Scientist: The target is Sigma-70 region 2 from Mobiluncus: MSTASHDEQWFERVFAEHGTAIVRFLYRRGAYSDAEDLAAEVFTVMWRKKAEVPDGAELPWLYKTAGLTLANWYRKKKSLPMGDNQESLDSTDFSDPAQLVVEDQGMRAALLSLSERDREIILAVAWEGLSGNALAQYLGVSRSAADAALSRARKRLEEAIENNTS

The starting antibody Fv, with its residues marked HC or LC and numbered sequentially along each chain, is: VH: EVQLVQSGAEVKKPGSSVKVSCKASGGLIDNYEVSWVRQAPGQGLEWMGGIVPLLDTTNYAQKFQGRVTITADESTSTAYMELSSLRSEDTAVYYCARGFFINRDEPIWGQGTLVTVSS VL: NFMLTQPHSVSESPGKTVTISCTRSSGSIGGNEVYWYQQRPGSAPTTVIYRSKYRQSGVPDRFSGSIDSSSNSASLTISGLKTEDEADYYCQSYSDSDNIYVFGGGTKLTVL

A model of the two together, with the target as the first chain:
């Protein structure tokens, strides 16, 4: 049995349940007006790969796919003239810090001072609520590696907040 | 632990094609970019192209555009690189590698496949 | 559209420290992350440093990577040199303009 239960009804349920979360994930990471189109791409991948999507773990799978889709979008976007931005985007960085949607200026400055990996971890927890095995799946590492990475990222964020007292 | 195992060495005539396989054991390839890199005798490393199987997207170095085709079979966790219209200067060791683009994590390399092009 | 230039060879005695440079010809070295690979004769490359400064699992802590924006270069530093460190070393970075991965020409490290 492929996942024959992964039919049109399953797709419609997953889309209805998680579509907004995927758009929000993409918007927060700089897709803005392209967020809905990229979300559509994510769900197109889910339909094409429906046999591989785990039952009961669709959302972590969707977030991982959205991250890949976003990284690929940024790679293609960097091939086009975008103005006088001197920083180039890393092809593996699906979160450009200059494009993050963070209203608190102190928090924004602290996040921008972190490494790209630490920032990704903090945002995945804070914005998407990923933890434990879901965070490990999102990051592509073991559970223990994910737990350790989160602990270090939180400590570095605390230090960055304290150093940015102004 | 994930290992990338490549197909065996090949001897080819000019004008023919070669298809090299790269199988991931102990892991998956669909969540990664799988790249192909070659090394001619006594020369350095040269990136040829890559595929992100989950997204079904490919990217090729301009030098190889039109001669190289990179594909993946997710059900067998295997990537393929096919190089056509072979010439003697295509004699090289061909490597696959995983993780250059996605995860921002530890890249791993296959063992290499020697392709010899001679008449 | 940029090149990564490495010295052709470097040598140093066991127990000493060597630094292998990787200079980017245009654009900022910090604009894209730098990876370092070790290749022994007859063997596949293995990753030593990823994302400019992180050691691959299993790589001794005497290997380190760094970026120097003033010289527009990355460096691989090996302290406490051992004869087993004798190998070719390659740096690599991504080219935004060409959407390709660029390798340096390689450096042969000899441990005397």
């Amino acid at each position: 049995m492929s996942t024959a239960s992964h039919d049109e009804q399953w797709f419609e349920r997953v889309f209805a349940e998680h579509g907004t979360a995927i758009v929000r994930f993409l918007y927060r990471r700089g897709a803005y007006s392209d967020a809905e189109d990229l979300a559509a791409e994510v769900f197109t991948v889910m339909w094409r790969k429906k046999a591989e999507v785990p039952d009961g773990a669709e959302l972590p799978w969707l977030y991982k796919t959205a991250g890949l889709t976003l990284a690929n979008w940024y790679r293609k976007k960097k091939s086009l003239p975008m103005g006088d931005n001197q920083e180039s985007l890393d092809s593996t960085d699906f979160s450009d810090p200059a494009q993050l949607v963070v209203e608190d200026q102190g928090m924004r400055a602290a996040l921008l001072s972190l490494s790209e990996r630490d920032r990704e971890i903090i945002l995945a927890v804070a914005w998407e609520g990923l933890s434990g095995n879901a965070l490990a799946q999102y990051l592509g590492v073991s559970r223990s590696a994910a737990d350790a990475a989160l602990s270090r990222a939180r400590k570095r964020l605390e230090e960055a907040i304290e150093n940015n007292t102004s | 632990e994930v290992q990338l195992v490549q197909s065996g060495a090949e001897v080819k005539k000019p004008g023919s094609s070669v298809k090299v396989s790269c199988k991931a054991s102990g892991g998956l390839i669909d969540n990664y970019e799988v790249s192909w890199v070659r090394q001619a005798p006594g020369q350095g490393l040269e990136w040829m192209g890559g595929i992100v199987p989950l997204l079904d997207t490919t990217n090729y170095a301009q030098k190889f555009q039109g001669r190289v085709t990179i594909t993946a079979d997710e059900s067998t966790s295997t990537a393929y690189m096919e190089l056509s219209s072979l010439r003697s200067e295509d004699t090289a060791v061909y490597y696959c590698a995983r993780g250059f683009f996605i995860n921002r994590d530890e890249p791993i390399w296959g063992q290499g496949t020697l392709v010899t092009v001679s008449s | 559209n940029f090149m990564l230039t490495q010295p052709h060879s470097v040598s140093e005695s066991p127990g000493k420290t060597v630094t292998i440079s990787c200079t980017r010809s245009s654009g900022s070295i910090g604009g894209n992350e730098v990876y370092w690979y070790q290749q022994r004769p007859g063997s596949a490359p293995t990753t030593v440093i990823y994302r400019s400064k992180y050691r691959q699992s299993g790589v001794p802590d005497r290997f380190s990577g760094s970026i120097d924006s003033s010289s527009n270069s990355a460096s691989l530093t090996i302290s406490g040199l051992k004869t087993e460190d004798e190998a070719d070393y390659y740096c690599q970075s991504y080219s935004d303009s060409d959407n390709i991965y660029v390798f340096g020409g390689g450096t042969k490290l000899t441990v005397l």

All structures and outcomes here are computed predictions, with nothing measured in a lab.

What does HC Asn31Lys do?

Colleague: It is predicted to bind far worse. HC Asn31 rests against target Lys64, so lysine plausibly brings repulsion. The mutant has no reliable placement.

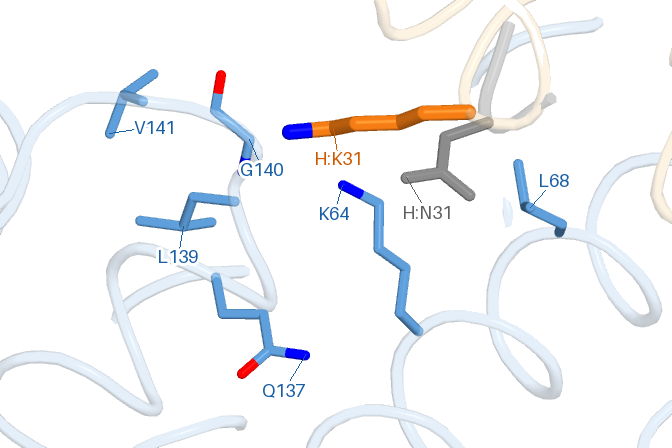
HC Asn31Lys on the earlier pose, old side chain gray and new orange, with target residues including Lys64 and Leu68 in blue. Dashes in these pictures mark polar contacts in a single prediction; some don't hold up in repeat predictions, and the text doesn't count them.

Scientist: And HC Glu33Asp + LC Asn32Arg + LC Tyr54Thr?

Colleague: This is expected to enhance affinity and becomes the working design. LC Arg32 reaches target Ser79, while the other new residues make no lasting contact. The binder shifts, pairing HC Arg104 with target Glu120, but no single swap can take credit.

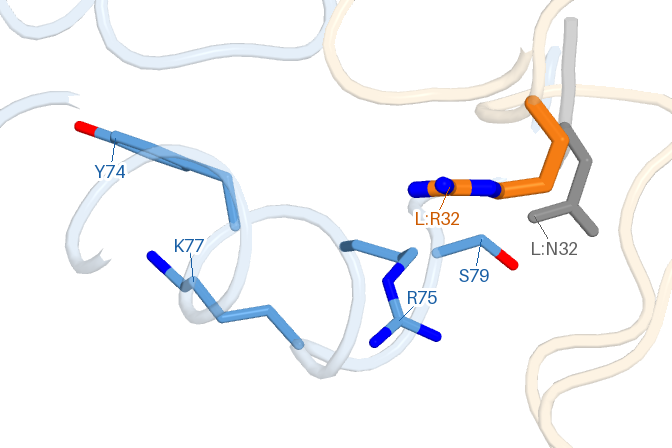
LC Asn32Arg on the new pose, near target Arg75 and Ser79.

Scientist: What about LC Arg32Trp + LC Tyr94Asn + LC Asn99Phe?

Colleague: It is predicted to bind worse. LC Trp32 meets target Lys78, but LC positions 94 and 99 both lose hydrogen bonds to target Arg75, which phenylalanine packing may not replace.

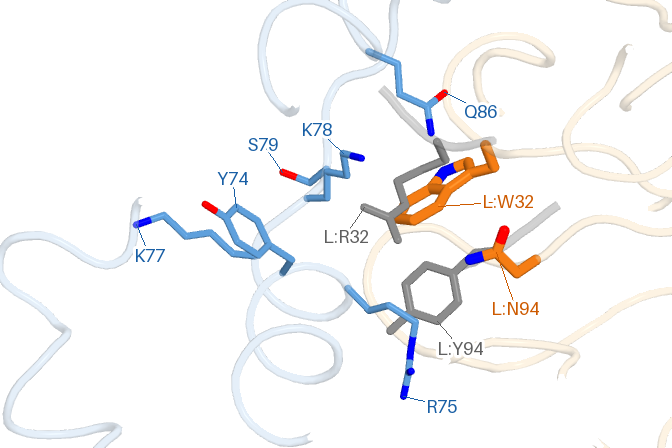
LC Arg32Trp + LC Tyr94Asn, with target Arg75 and Lys78.

Scientist: HC Phe101Gly + HC Arg104Asn + LC Glu33Asp?

Colleague: By the model, that is less likely to bind. Glycine removes the ring lying against target Asn72 and Arg75, and asparagine loses the salt bridge to target Glu120. LC position 33 has little contact to lose.

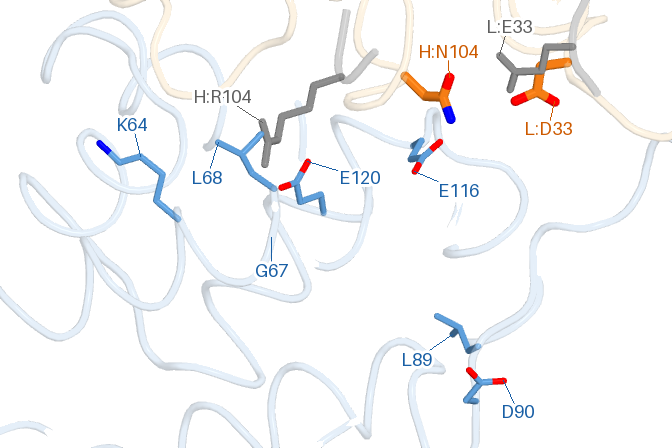
HC Arg104Asn + LC Glu33Asp, with target Asp90, Glu116 and Glu120.

Scientist: How does HC Asp33Glu + HC Val52Gln + HC Asn103Ile fare?

Colleague: It is predicted to bind better, and all three swaps carry forward. In a shifted pose, the restored, longer HC Glu33 forms a salt bridge with target Arg75. HC Gln52 touches target Leu68 and hydrogen-bonds to Asn72, where valine holds neither. HC Ile103 trades a backbone hydrogen bond to target Asp93 for packing against Phe94.

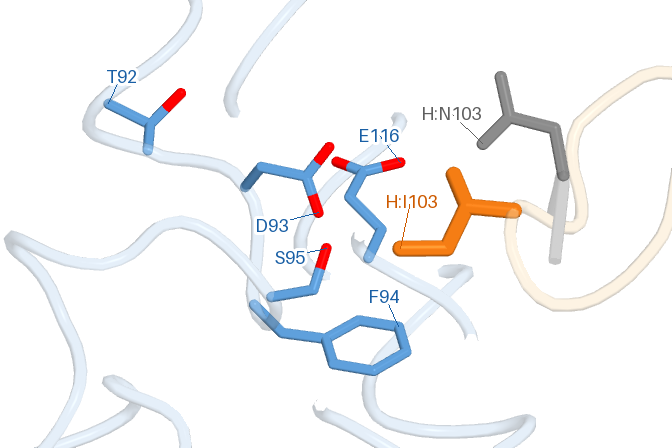
HC Asn103Ile beside target Asp93 and Phe94.

Scientist: And HC Phe101Gly + HC Ile103Ser + LC Arg32Asn?

Colleague: These are expected to reduce affinity. The smaller HC residues let go of target Ala71, Asn72, Arg75 and Phe94. LC position 32 also loses the salt bridges it now has with target Asp90, Asp93 and Glu116.

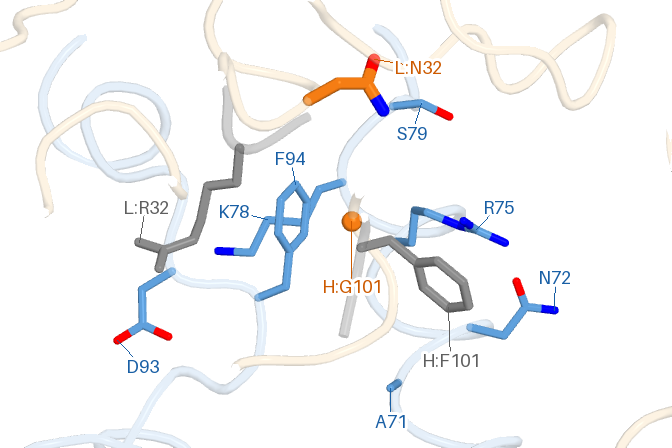
LC Arg32Asn + HC Phe101Gly, with target Asn72, Arg75 and Asp93.

Scientist: What happens with HC Leu54Ser + HC Phe101Glu + LC Tyr101Asp?

Colleague: Predicted binding is much worse. Both new acids pair with target Arg75, replacing the rings' contacts, while serine gives up leucine's packing against target Trp61, Lys64 and Thr65. Extra salt bridges apparently cannot offset the lost nonpolar surface.

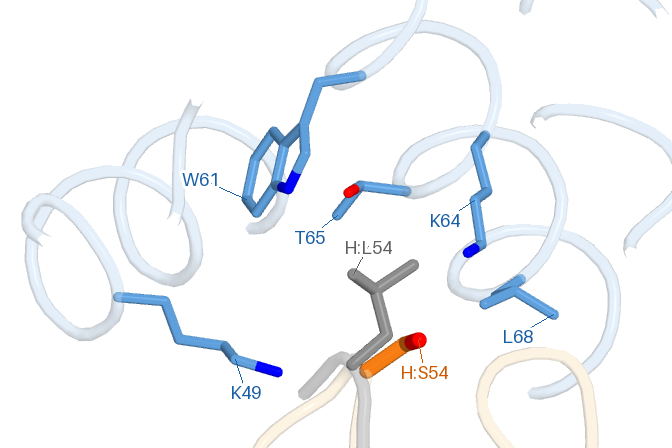
HC Leu54Ser facing target Trp61, Lys64 and Thr65.

Scientist: And HC Leu54Ile?

Colleague: The model makes it more likely to bind, so it joins the working design. Isoleucine keeps that packing and the backbone hydrogen bond to target Lys49, and adds target Leu68. Branching nearer the backbone may fit this patch better, although contacts elsewhere change too.

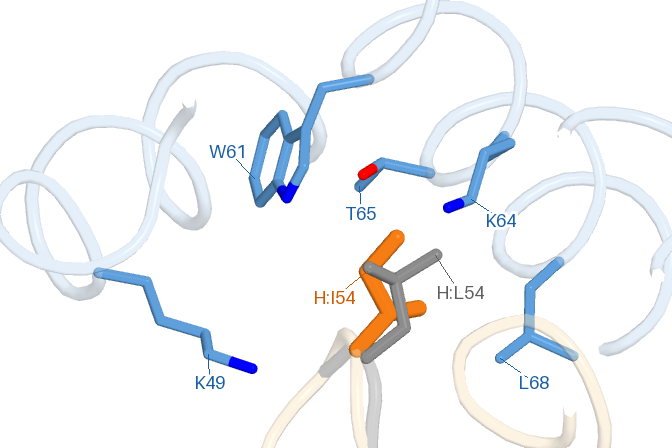
HC Leu54Ile with target Lys49, Trp61 and Leu68.

Scientist: HC Leu28Thr + HC Gln52Ile + HC Arg104Asn?

Colleague: Affinity is expected to drop sharply. HC position 28 releases target Gln137 and Gly140, and isoleucine's side chain cannot keep glutamine's hydrogen bond to target Asn72. HC Arg104 now has no stable partner, and its replacement only grazes the target.

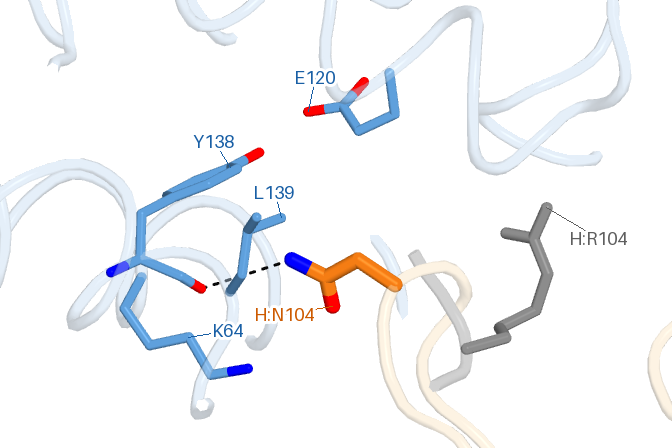
HC Arg104Asn on the new pose, near target Glu120 and Leu139.

Scientist: What about HC Gly27Asp + LC Arg51Leu + LC Tyr101Phe?

Colleague: This mutant is predicted to bind worse. HC Asp27 gains hydrogen bonds to target Ser142. However, leucine loses the salt bridge to target Glu116, and phenylalanine lacks the hydroxyl for bonding to target Arg75. Those losses may outweigh the gain.

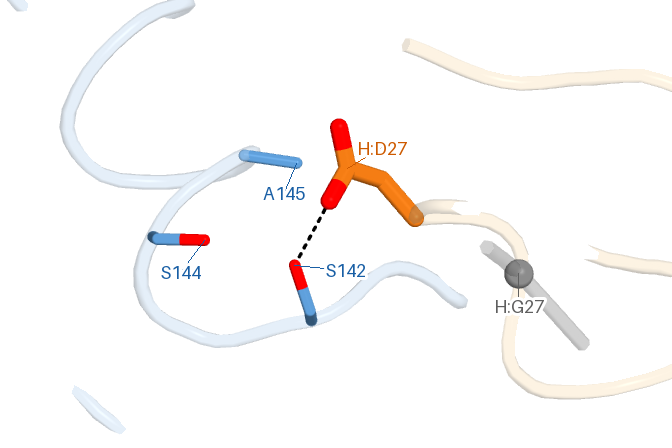
HC Gly27Asp on the new pose, beside target Ser142 and Ala145.

Scientist: HC Gly26Asn + HC Asn31Ile + HC Leu55Trp?

Colleague: It is far less likely to bind, by the model, which finds no convincing arrangement. In the working design, HC Gly26 and HC Asn31 bond to the target backbone at Ser142 and Tyr138, while HC Leu55 nestles against target Val45 and Leu68. Lost bonds or tryptophan's bulk could be responsible.

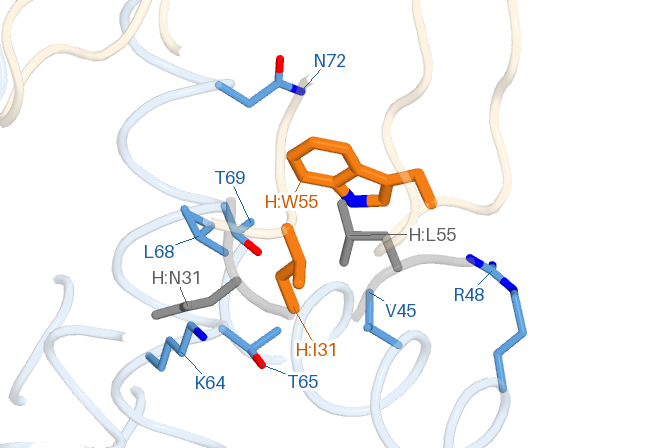
HC Leu55Trp + HC Asn31Ile, with target Val45, Lys64 and Leu68.

Scientist: And HC Leu55Thr + HC Ile102Leu + HC Asp105Thr?

Colleague: A large loss of affinity is expected, and the pose is uncertain. The swaps shrink HC Leu55, reshape the side chain touching target Leu70 and Glu120, and remove the charge paired with target Arg117. Their effects cannot be separated.

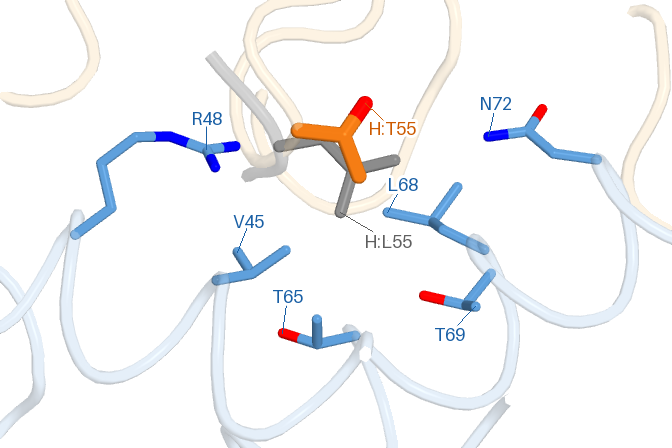
HC Leu55Thr near target Val45, Arg48 and Leu68.

Scientist: What does HC Glu33Gln do?

Colleague: It is predicted to bind far worse, with no dependable pose. Glutamine is about glutamate's size but neutral, which suggests that the charge facing target Arg75 is what matters.

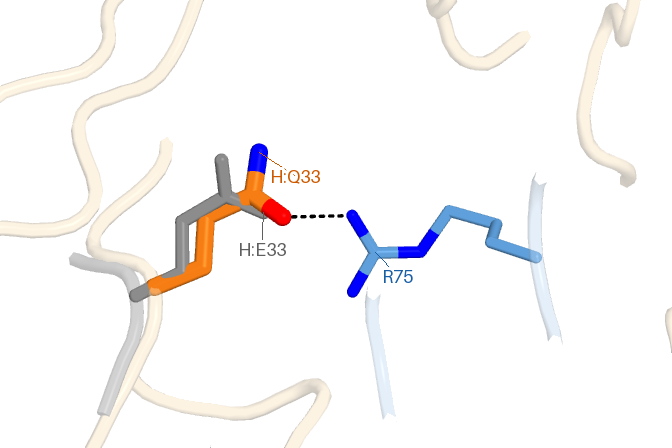
HC Glu33Gln opposite target Arg75.

Scientist: HC Asn31Gln + HC Pro53Trp + HC Arg98Ser?

Colleague: Binding is much less likely, by the model. HC Trp53 keeps the backbone bond to target Lys49, but HC positions 31 and 98 lose their bonds to the backbone of target Tyr138 and Gly140. The binder shifts, probably loosening its hold on that stretch.

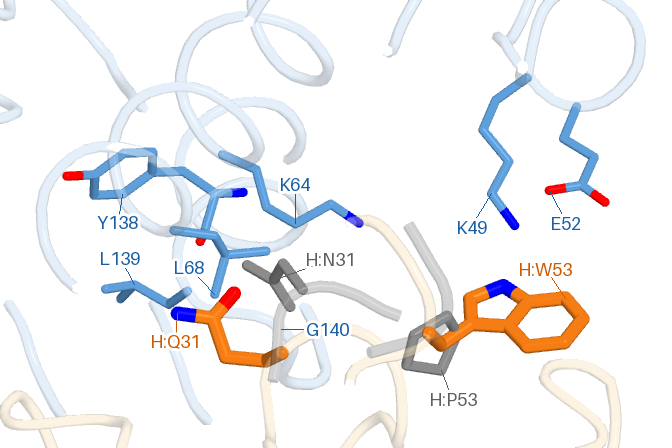
HC Asn31Gln + HC Pro53Trp, with target Lys49, Tyr138 and Leu139.

Scientist: How about LC Arg32Asn alone?

Colleague: Predicted binding is essentially unchanged, and the working design keeps arginine. That arginine no longer has a steady partner, and asparagine's new bond to the backbone of target Arg75 brings no evident benefit.

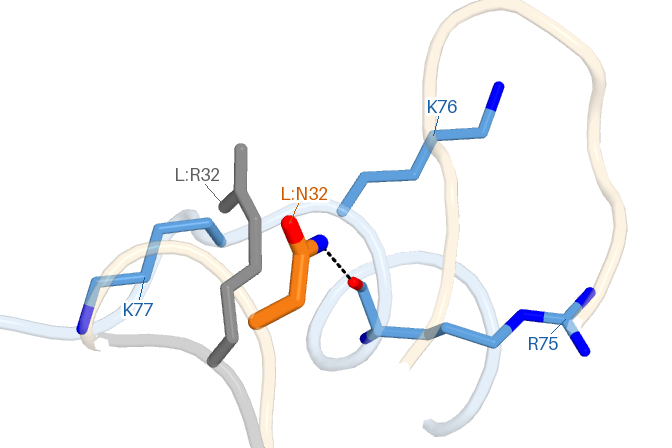
LC Arg32Asn beside target Arg75, Lys76 and Lys77.

Scientist: HC Asn31Gln + HC Ile102Val + LC Arg32Gln?

Colleague: That is expected to reduce affinity. HC Gln31 bonds to target Trp61 and Thr65 instead of Tyr138, HC Val102 moves from target Leu70 and Glu120 to Leu68, and LC Gln32 reaches the backbone of target Arg75. The cost may lie in the backbone bonds lost at target Gly140 and Ser142.

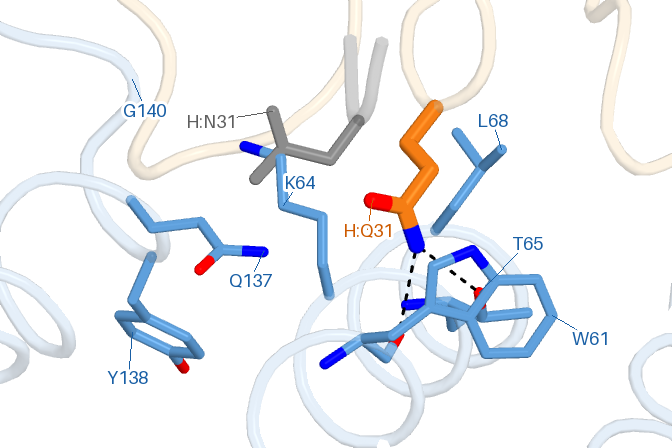
HC Asn31Gln with target Trp61, Thr65 and Tyr138.

Scientist: And HC Asp30Lys?

Colleague: It is predicted to bind far worse and cannot be placed with confidence. Aspartate forms a salt bridge with target Lys64, so reversing the charge probably turns attraction into repulsion.

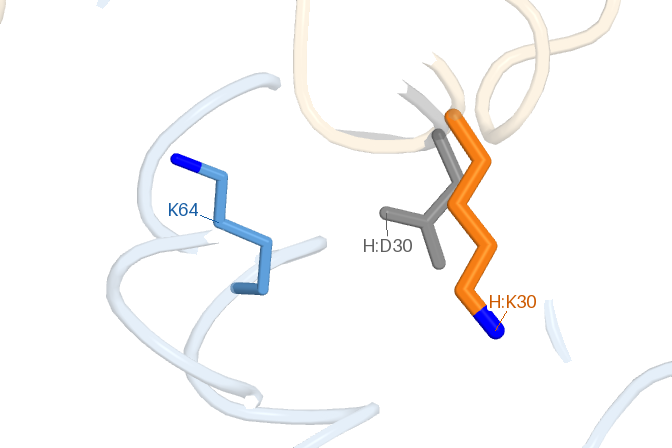
HC Asp30Lys opposite target Lys64.

Scientist: Which design ranks highest overall?

Colleague: The one carrying HC Val52Gln + HC Leu54Ile + HC Asn103Ile + LC Asn32Arg + LC Tyr54Thr. It has a confidently modelled interface and is predicted to bind far better than the start.

Its sequence is: VH: EVQLVQSGAEVKKPGSSVKVSCKASGGLIDNYEVSWVRQAPGQGLEWMGGIQPILDTTNYAQKFQGRVTITADESTSTAYMELSSLRSEDTAVYYCARGFFIIRDEPIWGQGTLVTVSS VL: NFMLTQPHSVSESPGKTVTISCTRSSGSIGGREVYWYQQRPGSAPTTVIYRSKTRQSGVPDRFSGSIDSSSNSASLTISGLKTEDEADYYCQSYSDSDNIYVFGGGTKLTVL

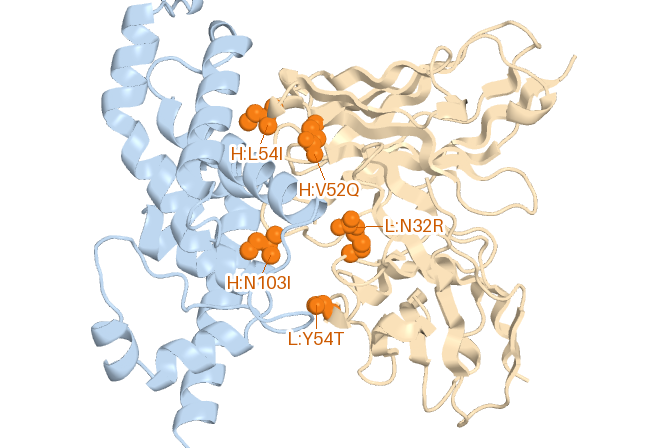
The final complex, target pale blue and binder pale orange, with side chains that differ from the start as orange spheres.

Scientist: So what does this target want from a binder?

Colleague: The predictions favor acids at HC 30 and 33, facing target Lys64 and Arg75, and a branched hydrophobic residue at HC 54, preferably isoleucine, against target Trp61 and Leu68. Single swaps support those choices.

Combined swaps give weaker support for leucine at HC 55, nonpolar packing from HC Phe101 and HC Ile102, and hydrogen bonds from HC Gln52 to target Asn72 and LC Tyr101 to target Arg75. They also favor charge pairs from HC Asp105 to target Arg117 and LC Arg51 to target Glu116, and a hold on the target backbone from Tyr138 to Ser142, helped by HC Asn31 and HC Arg98.

The predictions argue against lysine near target Lys64, neutralizing HC 33, and trading hydrophobic contacts for small or charged side chains.